# Editing a Minibinder Against an Alpha/Beta Hydrolase

The target is an alpha/beta hydrolase family protein from *Roseomonas* sp. TAS13, and the binder is a 64-residue minibinder.

Target: MLLGWSHGGSTVLAAANRAFGPVPEGLVRGAVALYPGCVRVGRALPPFDPASPVLMLLGGADGWTPARFCEALARRAGERPGPSVESVTYPGAEHGFDQPHMPVRELSGMAITPKGDGRVRMGTDASARADALRQVAAFLARLPPGGQE

Starting binder: MRRRYSVVAISSDREVLETAEVSSAEEFVEVLEELQEEYPFDAVVVADPSKASKLLKYVLRFMR

Computed backbone of the complex, before any changes:
Amino acid sequence: MLLGWSHGGSTVLAAANRAFGPVPEGLVRGAVALYPGCVRVGRALPPFDPASPVLMLLGGADGWTPARFCEALARRAGERPGPSVESVTYPGAEHGFDQPHMPVRELSGMAITPKGDGRVRMGTDASARADALRQVAAFLARLPPGGQE
Amino acid sequence: MRRRYSVVAISSDREVLETAEVSSAEEFVEVLEELQEEYPFDAVVVADPSKASKLLKYVLRFMR
Repeated sequence: MLLGWSHGGSTVLAAANRAFGPVPEGLVRGAVALYPGCVRVGRALPPFDPASPVLMLLGGADGWTPARFCEALARRAGERPGPSVESVTYPGAEHGFDQPHMPVRELSGMAITPKGDGRVRMGTDASARADALRQVAAFLARLPPGGQE
Repeated sequence: MRRRYSVVAISSDREVLETAEVSSAEEFVEVLEELQEEYPFDAVVVADPSKASKLLKYVLRFMR
């Protein structure tokens, strides 16, 4: 299983994506992405083609990587046969909501922002963090055992 | 009982920050919580110990 945050979340989606290139047989058995960027992968041709089950955990108030693009990605993937692609969106949660001890604040000087002003909000949402960790545990627990190698 | 998962935490600079061994999803999340207190990391590999190095090498190709 791969697990990634923000840009690292976009990385694990790419590593699981057969449309991006060959995924070695049985190597990627699951992927969890926290607040990944989904605009580019959602528009790409050929379409997102995951080699494994995928879970995306999203902030409903996230202005850096808006949840609606990942929600659309999951819906479109569900229209095709293949491994499950699921998303959970936490209302009011910002970018970085699963990070501990990060009061919600505005950051400036960011290179890529949706408004182009270098400003984004991020920080902990305690209830979203707790549920996200439960979702990660549940997802790992339901993956097929890798015991035949 | 003999089944273990290797956990490998990776920085945005493609460096291994920490490794751990876990035997359940609950233990993985406990380890993850501890690591989040100490490090900013971009990705984590969770794999059978015999596969962890291969999966790590694979995912690093996608990190910049």

Every verdict on binding here traces back to a computed score for a predicted interface, and the structures are predictions too; nothing was measured.

## Asparagine in place of Asp42, isoleucine in place of Leu55

We began with the starting design as the running best. Binder Asp42, on the third strand, paired backbone to backbone with target Trp5 and packed against Gly8. Leu55, on the second helix, sat on target Leu2 and Leu27.

The Asp42-to-asparagine, Leu55-to-isoleucine variant was predicted to bind less strongly, so the running best stayed put. Asn42 kept the backbone pairing but lost Gly8, and Ile55 kept Leu27 but lost Leu2. The likely reason is thinner packing, though the two edits can't be separated.

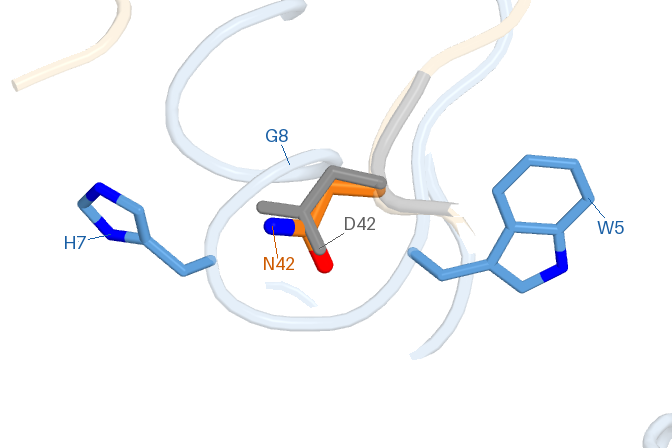
Asparagine in place of Asp42, with target Trp5, His7 and Gly8; the old side chain is gray, the new one orange and the target's residues blue. These views use one predicted model apiece and draw its polar contacts as dashes; the text goes by what most predictions agree on, which may be fewer bonds.

## Methionine in place of Arg3, methionine in place of Phe28, asparagine in place of Leu32

Arg3, in a loop, only grazed target Pro145 and Gly146. On the first helix, Phe28 filled a greasy patch of Leu3, Val136 and Leu140, and Leu32 lay on Trp5.

The way I saw it, this trio was a large predicted loss for binding, and it was dropped. Met28 held only Leu140, while Asn32 still touched Trp5. Gln36 also lost its contacts with Pro100 and Arg129. Putting a polar asparagine against an aromatic ring probably hurt, but the trio doesn't isolate it.

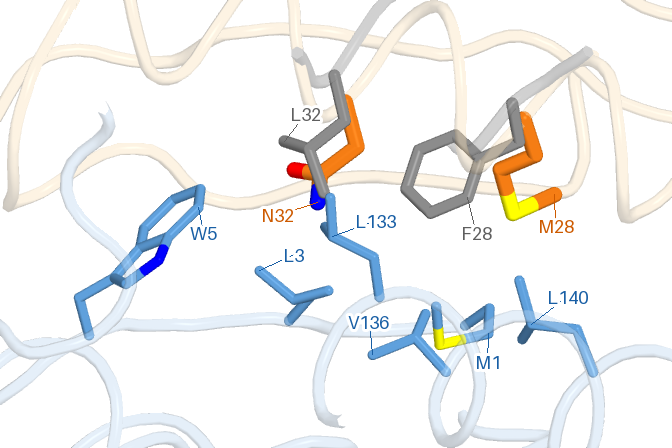
Methionine in place of Phe28 and asparagine in place of Leu32, with target Met1, Leu3, Trp5, Leu133, Val136 and Leu140.

## Threonine in place of Glu33, valine in place of Asp42, leucine in place of Val46

Glu33, on the first helix, made a salt bridge with target Arg129 and packed on Leu133. Asp42 was the strand residue paired with Trp5 and resting on Gly8. Val46, further along that strand, paired with Met1 through its backbone and packed on Met1 and Leu140.

Predicted binding with these three edits held about level, and the running best was kept. Thr33 gave up the salt bridge but stayed on Leu133. Val42 and Leu46 both kept their backbone pairing. In this company, the salt bridge seemed dispensable, perhaps because the greasy contact beside it survived.

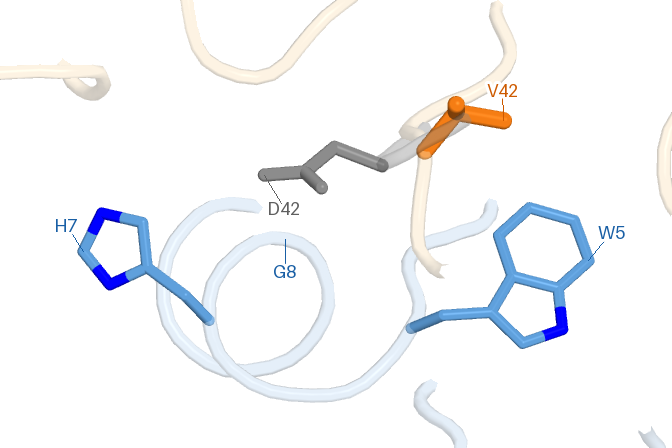
Valine in place of Asp42, with target Trp5, His7 and Gly8.

## Isoleucine in place of Tyr58, histidine in place of Phe62

Both residues sit on the second helix. Tyr58 hydrogen-bonded to the backbone of target Ala15 and packed on Ala15, Val23, Pro24, Leu27 and Val28. Phe62 covered Ala14, Ala15 and Phe20.

Here was the takeaway for this pair: predicted binding deteriorated badly, and neither edit was carried forward. Ile58 had no hydrogen bond to offer and kept only Ala15, Pro24 and Leu27. His62 lost Phe20. My inference is that isoleucine couldn't replace a side chain both aromatic and polar at its tip, though histidine may share the blame.

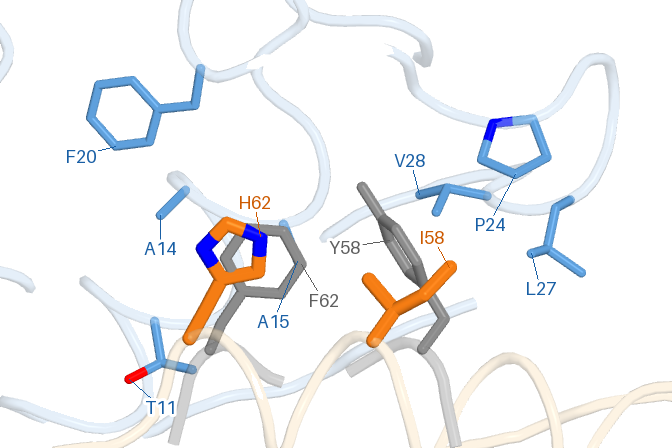
Isoleucine in place of Tyr58 and histidine in place of Phe62, with target Thr11, Ala14, Ala15, Phe20, Pro24, Leu27 and Val28.

## Proline in place of Ala25, isoleucine in place of Phe41

Ala25, on the first helix, nestled against target Ala137, Leu140 and Ala141. Phe41, in the loop before the third strand, packed on Trp5.

The Ala25-to-proline, Phe41-to-isoleucine variant was predicted to bind more strongly, and it became the running best. Both edits were carried forward. Yet Pro25 touched the same three residues, and Ile41 still touched Trp5. The contacts don't explain the gain, or say which edit earned it.

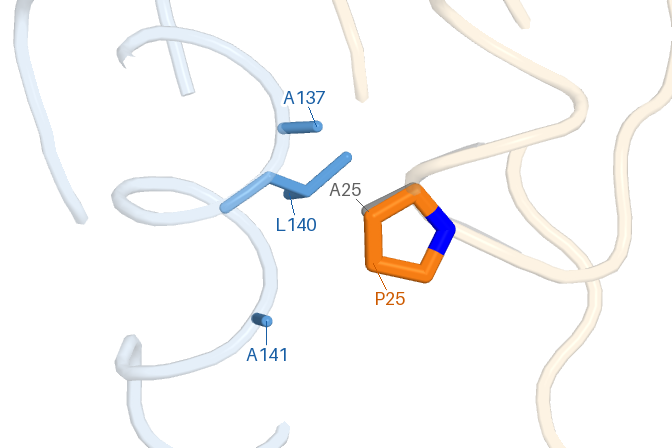
Proline in place of Ala25, with target Ala137, Leu140 and Ala141.

## Leucine in place of Val46, arginine in place of Lys51

Now we worked from the design with Pro25 and Ile41. Val46 paired with Met1 and packed on Met1 and Leu140. Lys51, on the second helix, sat near target Arg29, a like charge.

To my eye, the pair was a large predicted loss for binding, and the running best stood. The model gave no trustworthy placement, so there were no new contacts to read. Arginine keeps lysine's positive charge, so it could not relieve the clash, but that alone is a weak explanation.

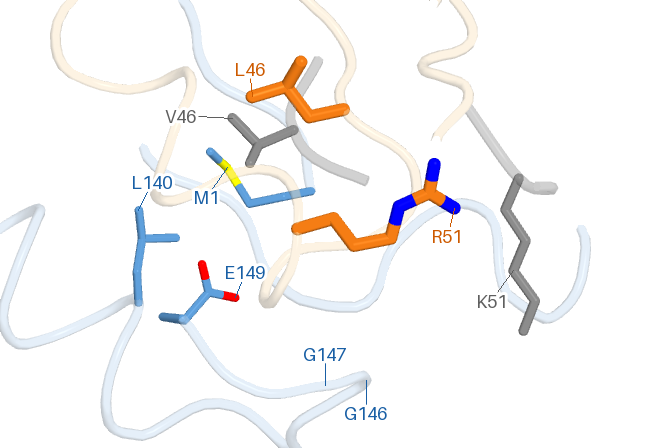
Leucine in place of Val46 and arginine in place of Lys51, with target Met1, Leu140, Gly146, Gly147 and Glu149.

## Valine in place of Ala43, leucine in place of Val46

Ala43, on the third strand, made only glancing contact with target Leu3, Gly4 and Trp5. Val46 had its usual place on Met1 and Leu140.

Predicted binding with these edits worsened sharply, and both were set aside. Val43 packed on Gly8 and Val12, while Leu46 lost Leu140. Elsewhere, Glu33's salt bridge with Arg129 disappeared. The bulkier valine may have crowded a tight spot, but leucine came along with it.

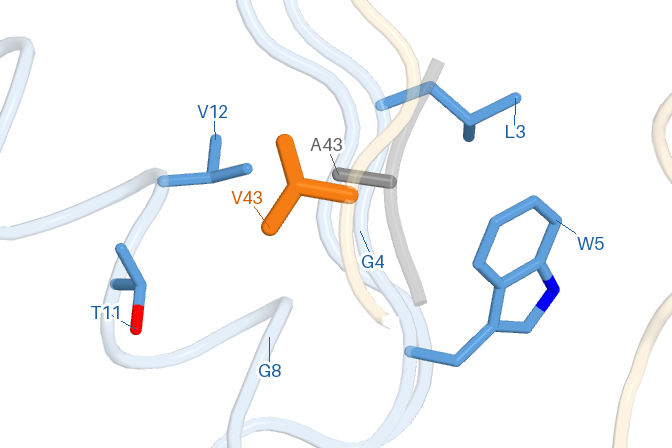
Valine in place of Ala43, with target Leu3, Gly4, Trp5, Gly8, Thr11 and Val12.

## Valine in place of Ala43, arginine in place of Lys51

The same small strand alanine was changed again, this time with Lys51, the helix residue near target Arg29.

The takeaway for this combination: predicted binding deteriorated badly, and the running best remained. Again, the predicted complex was too uncertain to read contacts from. Extra bulk at position 43 is a suspect, no more than that.

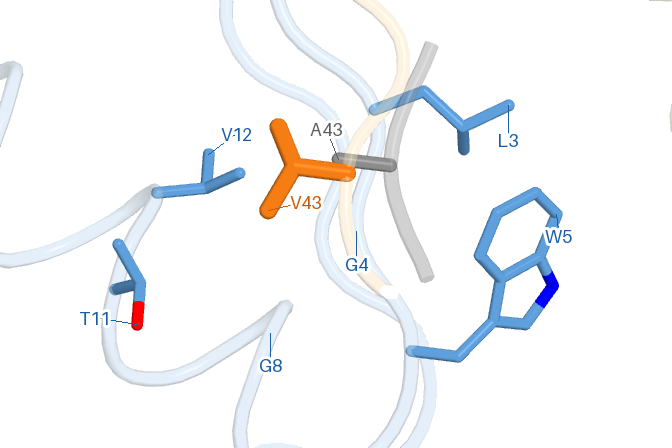
Valine in place of Ala43, with target Leu3, Gly4, Trp5, Gly8, Thr11 and Val12.

## Arginine in place of Glu37, proline in place of Tyr58

Glu37, on the first helix, packed on target Pro100 and hydrogen-bonded to His101. Tyr58 held the backbone of Ala15 and packed on Ala15, Pro24, Leu27 and Val28.

This variant was predicted to bind far less strongly, and it was not kept. Arg37 ended up near Arg129, positive beside positive, and Pro58 merely brushed Ala15. Losing the tyrosine's contacts is the likeliest cause, with the charge clash a possible accomplice.

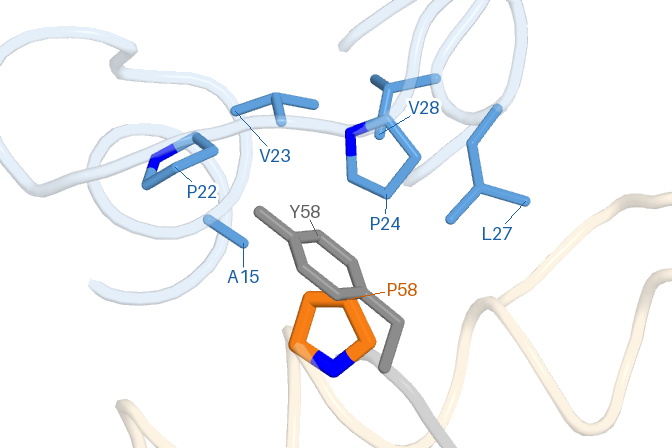
Proline in place of Tyr58, with target Ala15, Pro22, Val23, Pro24, Leu27 and Val28.

## Phenylalanine in place of Arg3, alanine in place of Glu37, phenylalanine in place of Leu55

Arg3 packed on target Pro145, Glu37 served Pro100 and His101, and Leu55 sat on Leu2 and Leu27.

I read this trio as a large predicted loss for binding, and the running best was unchanged. Phe55 reached more of the target, adding Met1 and Val28, and Phe3 moved onto Leu140. Ala37, too short and nonpolar to hydrogen-bond, lost His101. That loss may have mattered; the added greasy contact clearly didn't rescue the prediction.

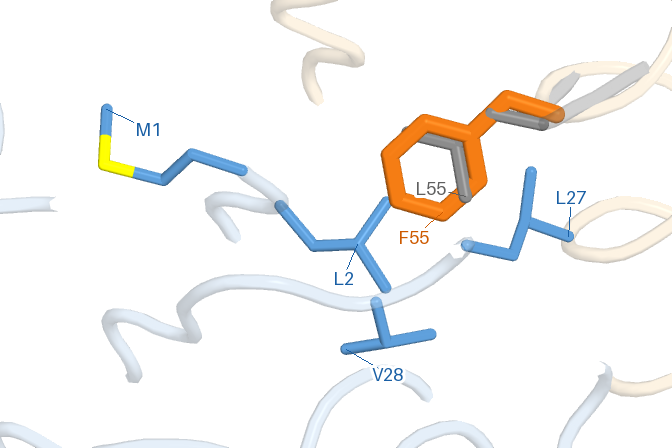
Phenylalanine in place of Leu55, with target Met1, Leu2, Leu27 and Val28.

## Tryptophan in place of Val29, aspartate in place of Val45

Val29, on the first helix, packed on target Leu133 and Ala137. Val45, on the third strand, lightly touched Met1 and Leu2.

Predicted binding with this pair worsened greatly, and neither edit survived. No reliable pose came back. Tryptophan is far larger than valine, and aspartate puts a charge near greasy residues; either could be to blame.

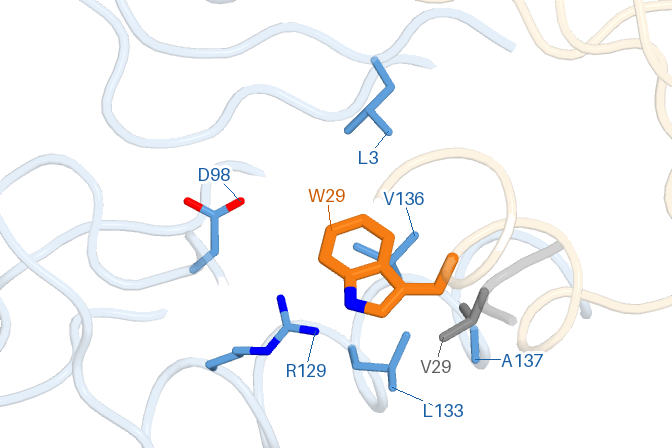
Tryptophan in place of Val29, with target Leu3, Asp98, Arg129, Leu133, Val136 and Ala137.

## Tyrosine in place of Phe28, tryptophan in place of Tyr58

Phe28 filled the patch of target Leu3, Val136 and Leu140. Tyr58 was again the residue bonded to Ala15's backbone.

And the takeaway here: predicted binding deteriorated badly, so the running best held its place. Trp58 kept the hydrogen bond and gained Val23, but lost its packing on Ala15 and Val28. Tyr28 swapped Leu3 for Met1. Size may be the problem at 58, since the hydrogen bond alone wasn't enough.

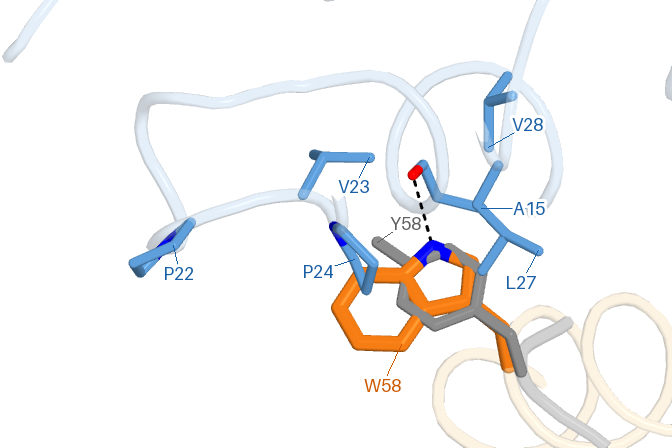
Tryptophan in place of Tyr58, with target Ala15, Pro22, Val23, Pro24, Leu27 and Val28.

## Leucine in place of Pro25, serine in place of Lys54, methionine in place of Leu55

Pro25 touched target Ala137, Leu140 and Ala141. On the second helix, Lys54 packed on Leu27, and Leu55 on Leu2 and Leu27.

This variant was predicted to bind less strongly, and Pro25 stayed in the running best. Leu25 lost Ala137, Ser54 barely reached Leu27, and Met55 added Met1. Val29 also let go of Leu133 and Ala137. Serine's short side chain may explain part of it.

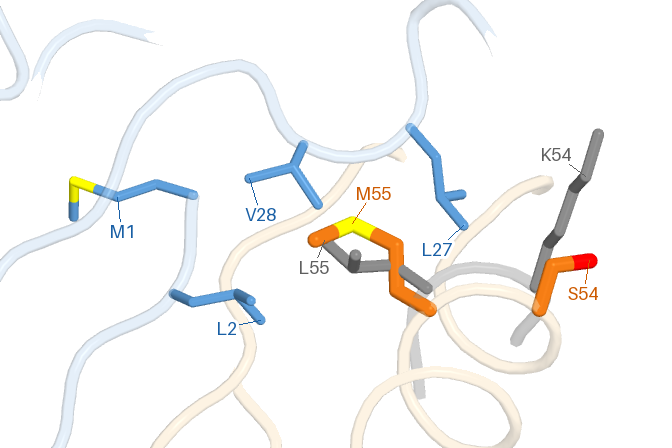
Methionine in place of Leu55 and serine in place of Lys54, with target Met1, Leu2, Leu27 and Val28.

## Tryptophan in place of Pro25, tryptophan in place of Gln36, phenylalanine in place of Leu55

Pro25 and Leu55 held the contacts just described. Gln36, on the first helix, hydrogen-bonded to target Asp98 and packed on Pro100.

As I saw it, this was a large predicted loss for binding, and all three edits were discarded. Trp36 spread over Trp5, Asp98, Pro100 and Leu133 but lost the hydrogen bond. Trp25 kept only Leu140. So much added bulk probably disturbed its neighbors: Phe28 and Val29 each lost a contact.

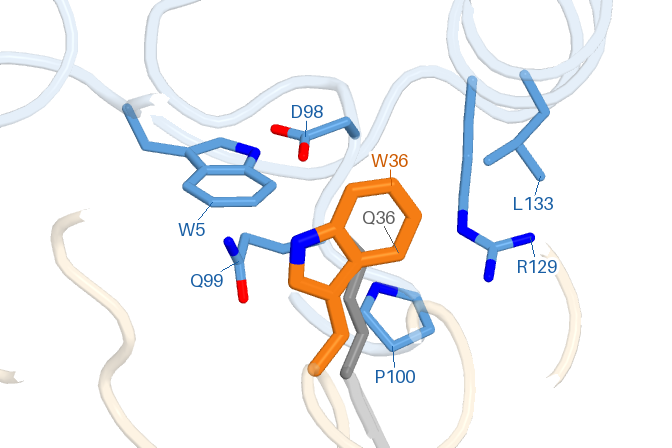
Tryptophan in place of Gln36, with target Trp5, Asp98, Gln99, Pro100, Arg129 and Leu133.

## Methionine in place of Asp42, glycine in place of Tyr58

Asp42 paired with target Trp5 through its backbone, and Tyr58 kept its post at Ala15, Pro24, Leu27 and Val28.

Predicted binding with these edits worsened sharply, and the running best carried on. Met42 kept the pairing and packed on His7 and Gly8. Gly58, with no side chain to offer, scarcely met Ala15, which is the likelier reason.

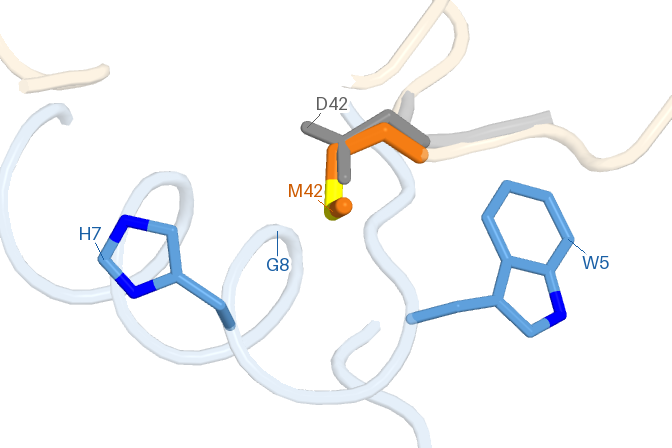
Methionine in place of Asp42, with target Trp5, His7 and Gly8.

## Alanine in place of Val29, isoleucine in place of Leu32, alanine in place of Asp42

Val29 packed on target Leu133 and Ala137, Leu32 on Trp5, and Asp42 paired with Trp5.

The takeaway for this trio: predicted binding held roughly steady, and the running best was retained. Ala29 only skimmed its old partners, Ile32 added Leu3, and Ala42 preserved the backbone pairing. Perhaps isoleucine's contacts offset what alanine gave up.

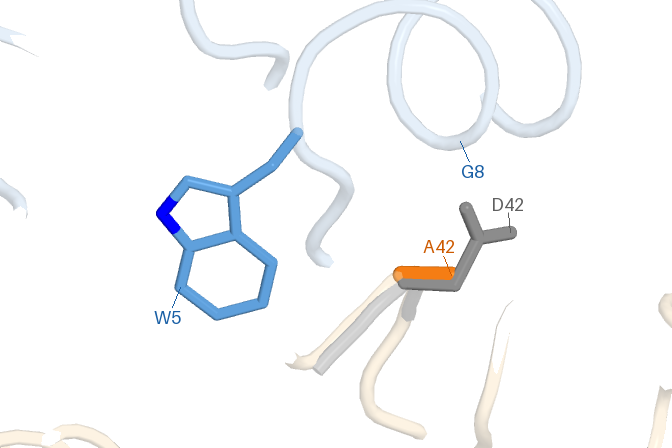
Alanine in place of Asp42, with target Trp5 and Gly8.

## Arginine in place of Tyr5, isoleucine in place of Val8, glutamate in place of Asp48

Tyr5 and Val8, on the first strand, and Asp48, in a loop, had no steady contact with the target.

This variant was predicted to bind more strongly, and all three edits joined the running best. Arg5 and Glu48 both packed on target Glu149, while Ile8 still touched nothing. Arginine's opposite charge to Glu149 may have helped; Glu48 has the same charge as Glu149, so its part is harder to explain.

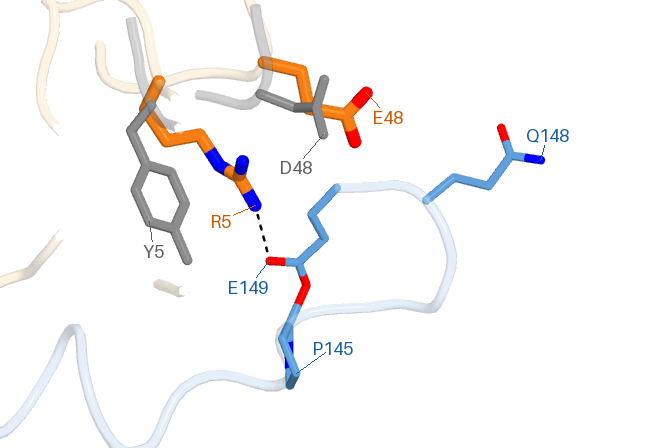
Glutamate in place of Asp48 and arginine in place of Tyr5, with target Pro145, Gln148 and Glu149.

## The overall best

That last variant finished as the overall best, predicted to bind far better than the starting design. It carried Arg5, Ile8, Pro25, Ile41 and Glu48.

Final binder: MRRRRSVIAISSDREVLETAEVSSPEEFVEVLEELQEEYPIDAVVVAEPSKASKLLKYVLRFMR

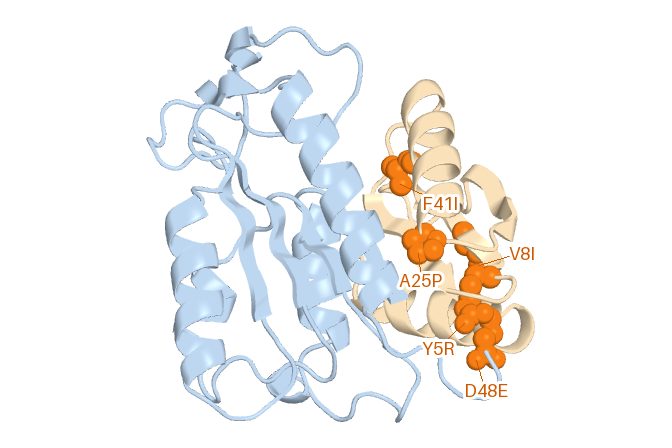
The whole final complex, with the target pale blue, the binder pale orange and the side chains that differ from the start as orange spheres.

## What this target wants from a binder

The predictions favor keeping Tyr58. Isoleucine, proline, tryptophan and glycine all came with large losses, always beside another edit. This site seems to want an aromatic side chain of tyrosine's size that can also hydrogen-bond to Ala15's backbone.

On the first helix, they favor a greasy face: phenylalanine at 28, and leucine or isoleucine at 32 against Trp5. Position 29 seemed to tolerate alanine, but tryptophan came with a collapse. At 25, proline arrived with a gain, and leucine and tryptophan with losses. Further along, Gln36 and Glu37 look best left to their polar contacts with Asp98 and His101.

On the third strand, position 42 pairs through its backbone, and valine or alanine there came at little predicted cost. Bulk at 43 looks risky. Leucine at 46 was level in one combination and poor in others, so it stays unsettled.

On the second helix, leucine at 55 outlasted isoleucine, methionine and phenylalanine, even when the newcomer touched more. Near Glu149, a positive charge such as Arg5 is worth trying.

The broad caution is that more contact did not reliably mean better predicted binding. Since the edits came in groups, each of these lessons is a lead to test alone.